# Design review: a minibinder for a hemerythrin-like protein

The target was a hemerythrin-like domain-containing protein from the Telluria group, possibly a single domain of it.

Target sequence: MSQQNQSATAKDAVALLTSDHDKVKKLFREFEKCDASHQGLKHDLAQQICMDLTIHATLEEEIFYPAVRAETGAQQQVDEALEEHGTIKELVEHIRGMAAGDSELDSTVQTLRECVEHHVTEEEQEMFPKVRQSDADLAQLCEQLKDRKEELEHDFGAQPVRGNNTAEAEGERSATGQAGS

Starting binder: NKKRRKLARIIRRYTKIIRHLLRWIRRVLRKLKSGDKNYEKYIRKLKFLTKIMAPIIKQFFQAVKRILKQ

All structures and binding outcomes here are computed predictions, and none was checked by experiment.

1. The binder with Arg13Leu+Ile17Asn+Lys41Arg was predicted to bind far less avidly than the starting design, which remained the current lead. On the binder's first helix, Ile17 had rested against target Glu90, Leu91 and His94, whereas Asn17 kept only Glu90. Leu13 still met His94, and Arg41, on the second helix, added a salt bridge to target Glu122, but the binder shifted. Putting a polar side chain against Leu91 may have outweighed the extra ion pair.

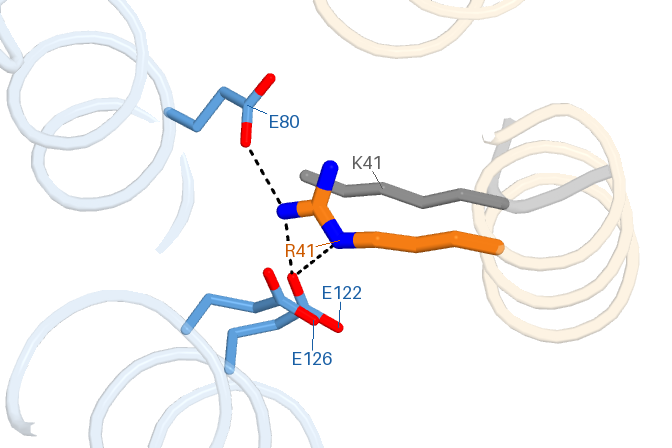
Lys41Arg beside target Glu80, Glu122 and Glu126, with the old side chain gray, the new one orange and target residues blue. Here and below, any dashes link polar atoms that lie close in one sampled model; the text follows the consensus of the predictions, so the two can differ.

2. The Leu21Tyr+Lys31Tyr+Ile52Lys mutant was expected to bind far less avidly than the current lead. It could not be placed reliably on the target. Binder Leu21 and Lys31 had only grazed the surface, while Ile52 had sat against target Thr111, Glu114 and Cys115. A charge in that snug position was a plausible cause, as was the added aromatic bulk.

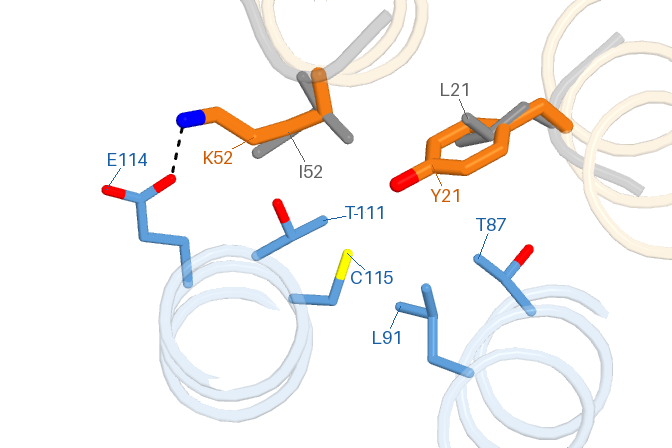
Ile52Lys and Leu21Tyr with target Thr87, Leu91, Thr111, Glu114 and Cys115.

3. As for Arg4Thr+Lys31Asn+Phe48Ile, the binder ended up with much worse predicted binding. Again, no dependable complex emerged. Of the edited binder residues, only Phe48 had made substantial contact, lying across target Glu114, Cys115 and His118. Isoleucine is also hydrophobic but lacks the broad ring, which suggested that shape mattered here.

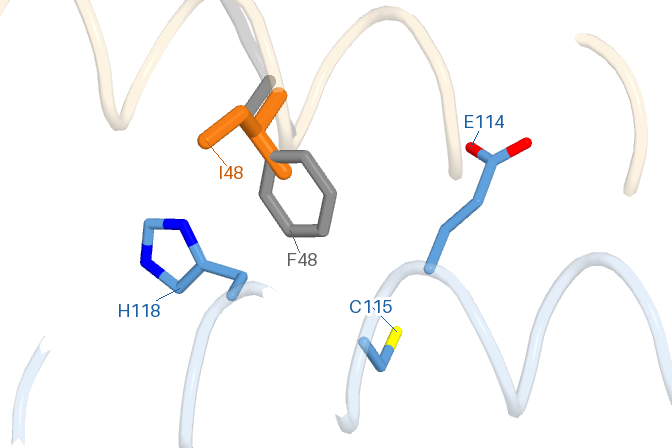
Phe48Ile, laid onto the earlier pose, with target Glu114, Cys115 and His118.

4. Under Arg5Lys+Arg13Met, predicted affinity fell sharply. Binder position 5 had no lasting contact with either side chain, and Met13 leaned on target His94 as arginine had. Nearby, however, binder Tyr14 lost its hydrogen bond to target Glu104, and Ile17 left His94. Removing a positive charge beside this acidic surface may have unsettled the neighbors, though the contacts did not fully explain so large a drop.

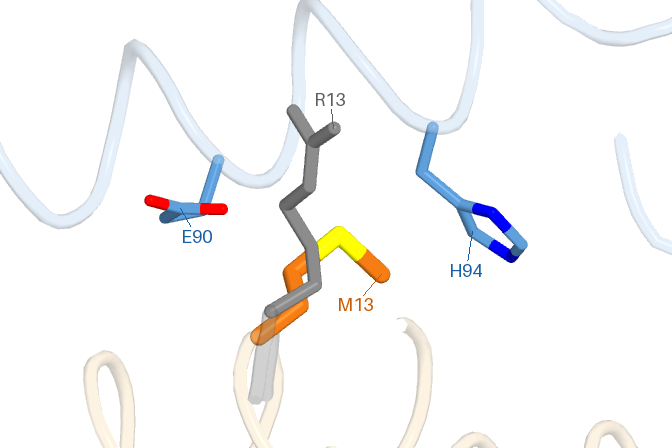
Arg13Met near target Glu90 and His94, with the old binder laid onto the new pose.

5. The binder with Arg4Ser+Arg27His was predicted to bind more avidly and became the current lead. Position 4 stayed clear of the target. On the first helix, His27 gave up arginine's salt bridge to target Glu83 and lay against both Glu80 and Glu83, while binder Arg23 took over the bridge. The ring may therefore have broadened the contact without sacrificing charge pairing.

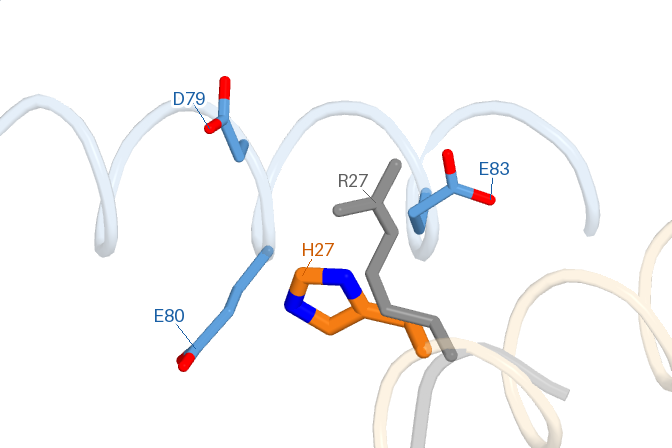
Arg27His with target Asp79, Glu80 and Glu83.

6. The Tyr14Asn+Trp24Ser+Lys41Asp mutant was expected to bind far less avidly than the current lead. Its position on the target was unresolved. The edits removed the tyrosine that hydrogen-bonded to target His94 and Glu104 and the tryptophan that covered Glu84, Thr87 and His118. They also put an acid where lysine had paired with Glu80, Glu122 and Glu126. Any of these could have been costly.

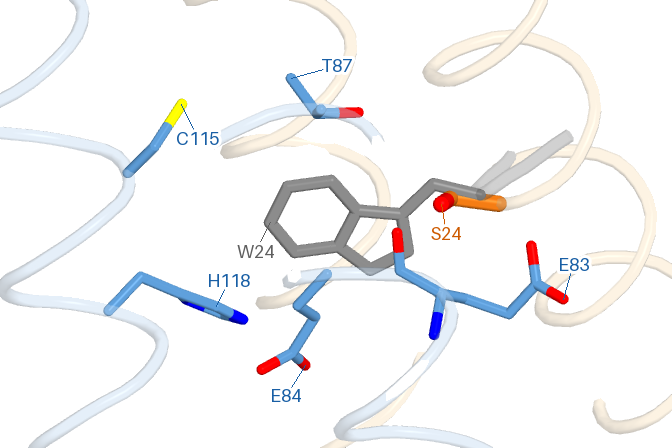
Trp24Ser, laid onto the earlier pose, with target Glu83, Glu84, Thr87, Cys115 and His118.

7. As for Arg9Gln+His20Ala+Gln59Met, the binder ended up with better predicted binding and became the current lead. Position 9 made no steady contact. Ala20 lost histidine's contacts with target Gly86 and Glu90 but kept the packing and backbone hydrogen bond at Thr87. On the second helix, Met59 replaced hydrogen bonds to target Ser107 and Thr108 with packing against them. A smaller residue at 20 may have eased the fit, but no edit's share was isolated.

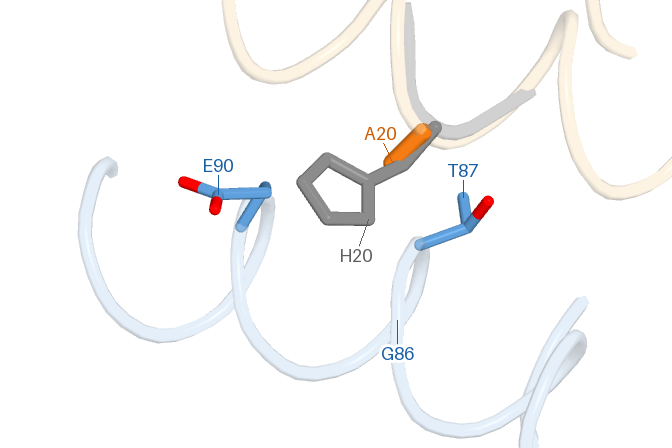
His20Ala with target Gly86, Thr87 and Glu90.

8. Under Trp24Arg+Tyr42Arg, predicted affinity dropped steeply. Binder Trp24 had spanned target Glu83, Glu84, Thr87 and His118, whereas Arg24 reached only Glu84, forming a salt bridge. Arg42 lost tyrosine's hydrogen bond and packing at Glu80. The binder moved, pulling its Arg13 and Tyr14 off target His94. Even on an acidic surface, added positive charge apparently could not replace the aromatic rings.

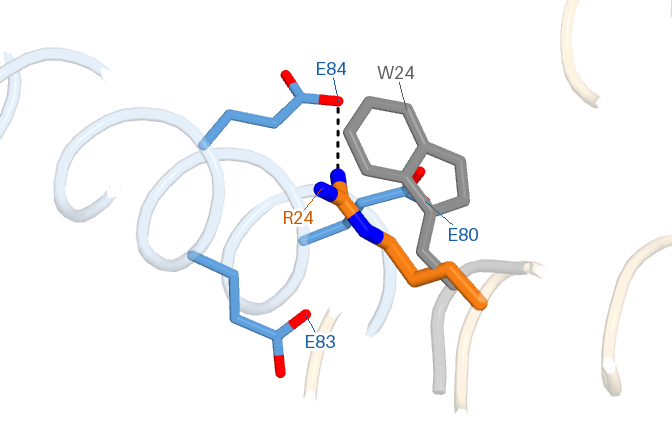
Trp24Arg near target Glu80, Glu83 and Glu84, with the old binder laid onto the new pose.

9. The binder with Tyr42Arg+Lys45Met was predicted to bind far less avidly than the current lead. Arg42 left target Glu80 and merely brushed Gln76. Binder Lys45 had paired with target Glu80, Glu84 and Glu122 and hydrogen-bonded to His118, while Met45 only leaned on His118. Leaving that acidic cluster without its central counter-charge probably contributed.

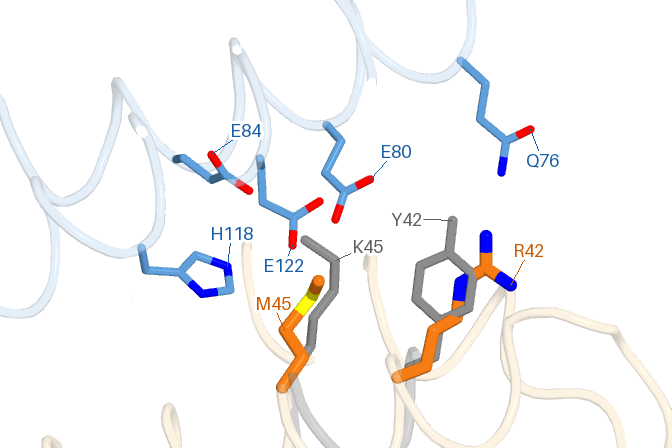
Lys45Met and Tyr42Arg with target Gln76, Glu80, Glu84, His118 and Glu122.

10. The Lys16Arg+Asn38Asp+Ala63Ser mutant was expected to bind about as well as the current lead and was not kept. Arg16 added a salt bridge to target Glu90, Ser63 added a hydrogen bond to Glu104, and Asp38, in the binder's loop, stayed out of contact. Binder Lys45 lost its bond to target His118. The new polar contacts may have gained little over interactions with water.

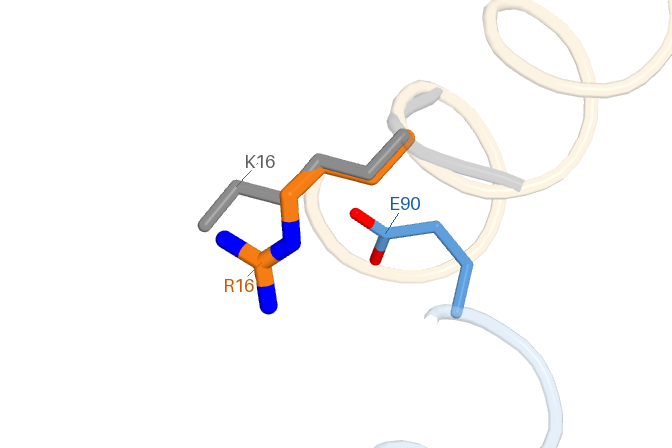
Lys16Arg beside target Glu90.

11. As for Lys16Arg+Tyr42His, predicted binding ended up about the same, and the current lead stood. Arg16 again paired with target Glu90. His42 lost tyrosine's hold on Glu80, and binder Lys45 let go of target Glu84 and His118. Unless the new bridge compensated, the tyrosine's contact was dispensable, so its loss alone seemed unlikely to explain variants 8 and 9.

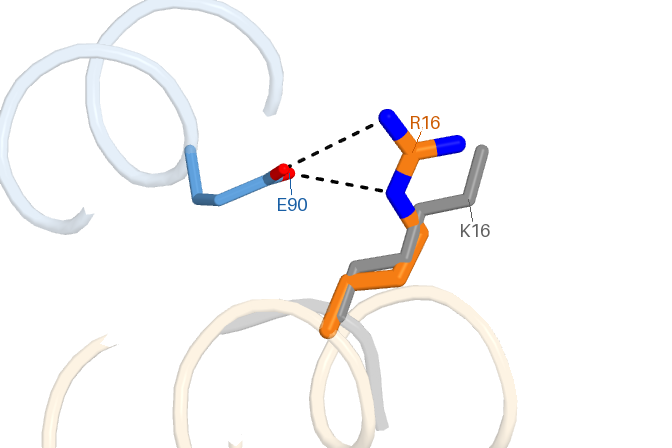
Lys16Arg with target Glu90.

12. Under Ile10Phe+Leu21Ile+Lys41Ile, predicted affinity declined. Phe10 only skimmed target His94 and Glu104, and Ile21 exchanged a backbone hydrogen bond to Thr87 for packing. The clearest loss was at binder position 41, where isoleucine abandoned the salt bridges to target Glu80 and Glu126. A hydrophobic side chain seemed poorly suited to those carboxylates.

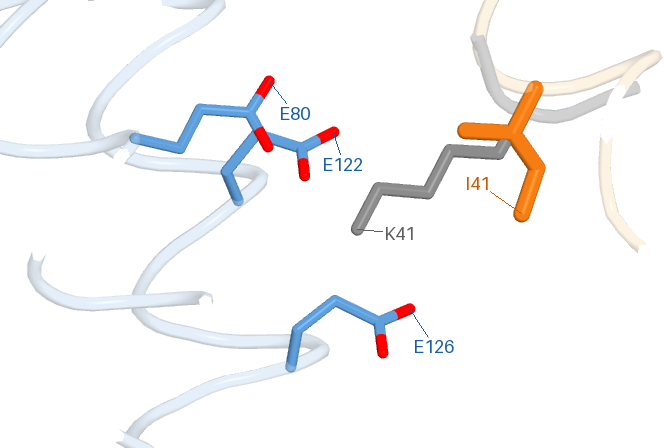
Lys41Ile with target Glu80, Glu122 and Glu126.

13. The binder with Arg13Tyr+Tyr42Arg+Ala63Lys was predicted to bind far less avidly than the current lead. Tyr13 kept target His94 but lost arginine's salt bridge to Glu90 and contact with Glu93. Arg42 again only brushed Gln76. Lys63 gained a bridge to target Asp102, yet the binder shifted. The edits at 13 and 42 both echoed earlier setbacks, so either could have been responsible.

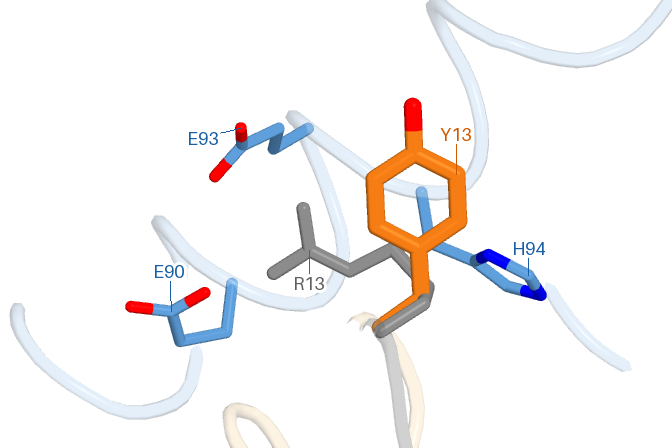
Arg13Tyr with target Glu90, Glu93 and His94.

14. The Lys41Leu+Lys45Glu+Arg66Asp mutant was expected to bind less avidly than the current lead. All three positions on the second helix lost their salt bridges. Glu45 placed a negative charge near target Glu80, Glu84 and Glu122, and Asp66 did the same near Glu104. Repulsion was a likely cause, perhaps softened by new bridges from binder Arg44 and Lys51 to target Glu122 and Glu114, respectively.

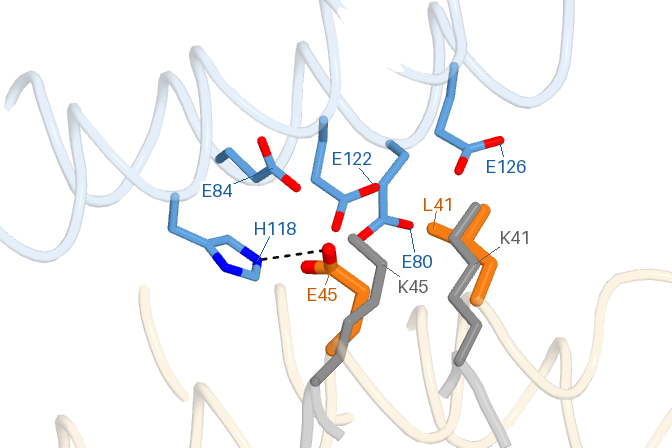
Lys45Glu and Lys41Leu with target Glu80, Glu84, His118, Glu122 and Glu126.

15. As for Ile10Arg+Ala63Asn, the binder ended up with roughly unchanged predicted binding, and neither edit was kept. Where isoleucine had scarcely reached the target, Arg10 met His94 and paired with Asp102 and Glu104. Asn63 also hydrogen-bonded to Glu104. Binder Met59, however, came away from target Ser107 and Thr108, so gains and losses at this end may have cancelled.

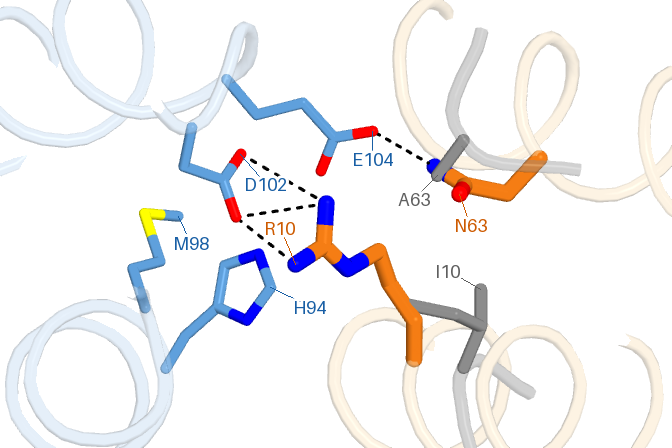
Ile10Arg and Ala63Asn with target His94, Met98, Asp102 and Glu104.

16. Under Tyr14Met+Lys41Gln+Ile52Ser, predicted affinity fell a long way. The variant had no trustworthy binding position. Methionine could not reproduce tyrosine's hydrogen bonds to target His94 and Glu104, glutamine had no charge to offer Glu80 and Glu126, and serine was probably too small to cover Thr111, Glu114 and Cys115. The effects could not be separated.

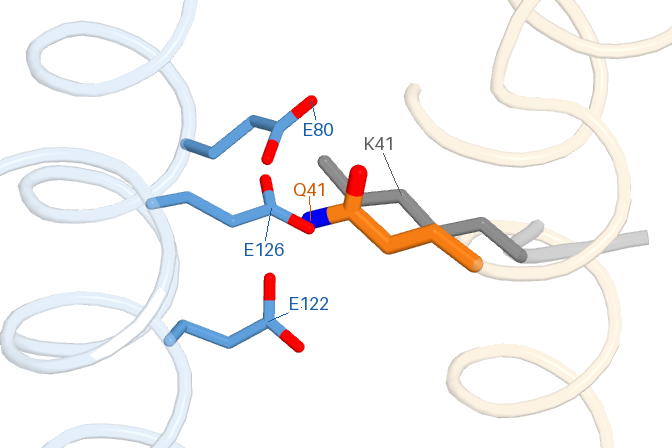
Lys41Gln, laid onto the earlier pose, with target Glu80, Glu122 and Glu126.

17. The binder with Met59Ser+Arg66Gly was predicted to bind about as avidly as the current lead, which was retained. Ser59 traded packing on target Ser107 and Thr108 for a hydrogen bond to Glu104. Gly66 lost arginine's contacts with Ser103 and Glu104, and binder Tyr14 lost its bond to Glu104. This end of the interface seemed forgiving, and that tyrosine bond was apparently not essential.

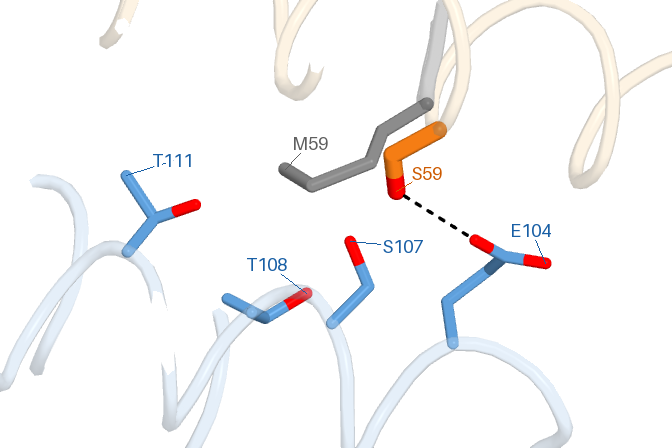
Met59Ser with target Glu104, Ser107, Thr108 and Thr111.

The best design was variant 7, carrying Arg4Ser+Arg9Gln+His20Ala+Arg27His+Gln59Met. It had a confidently modelled interface and was predicted to bind better than the starting design.

Final binder: NKKSRKLAQIIRRYTKIIRALLRWIRHVLRKLKSGDKNYEKYIRKLKFLTKIMAPIIKMFFQAVKRILKQ

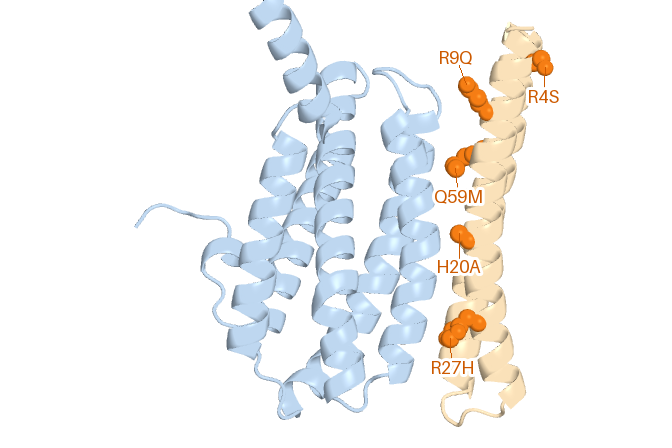
The final complex, with the target pale blue, the binder pale orange and side chains that differ from the start as orange spheres.

The predictions favored two helices pairing broad hydrophobic contacts with well-placed positive charges, although every variant combined edits, so conclusions about single positions are inferences. The packing came chiefly from binder Tyr14 and Ile17 around target His94, Trp24 over Thr87 and His118, Phe48 against Glu114 and His118, and Ile52 and Ile56 at Thr111. Aromatic rings at 14, 24 and 48 and branched hydrophobic side chains at 17 and 52 appeared worth preserving. Position 56 was never varied.

The favored charges were binder Arg13, near target Glu90 and His94, and Lys41 and Lys45, facing the cluster of Glu80, Glu84, Glu122 and Glu126. Every variant that altered one of them was predicted to bind worse. A small residue at 20 and histidine at 27 accompanied the gains, while binder positions 10, 16, 59, 63 and 66 tolerated some change.

The predictions argued against shrinking the aromatic anchors, putting polar or charged residues at 17 or 52, neutralizing or reversing the key charges, and using arginine at 42, where tyrosine or histidine served. Extra salt bridges at the margins brought no evident gain in predicted binding.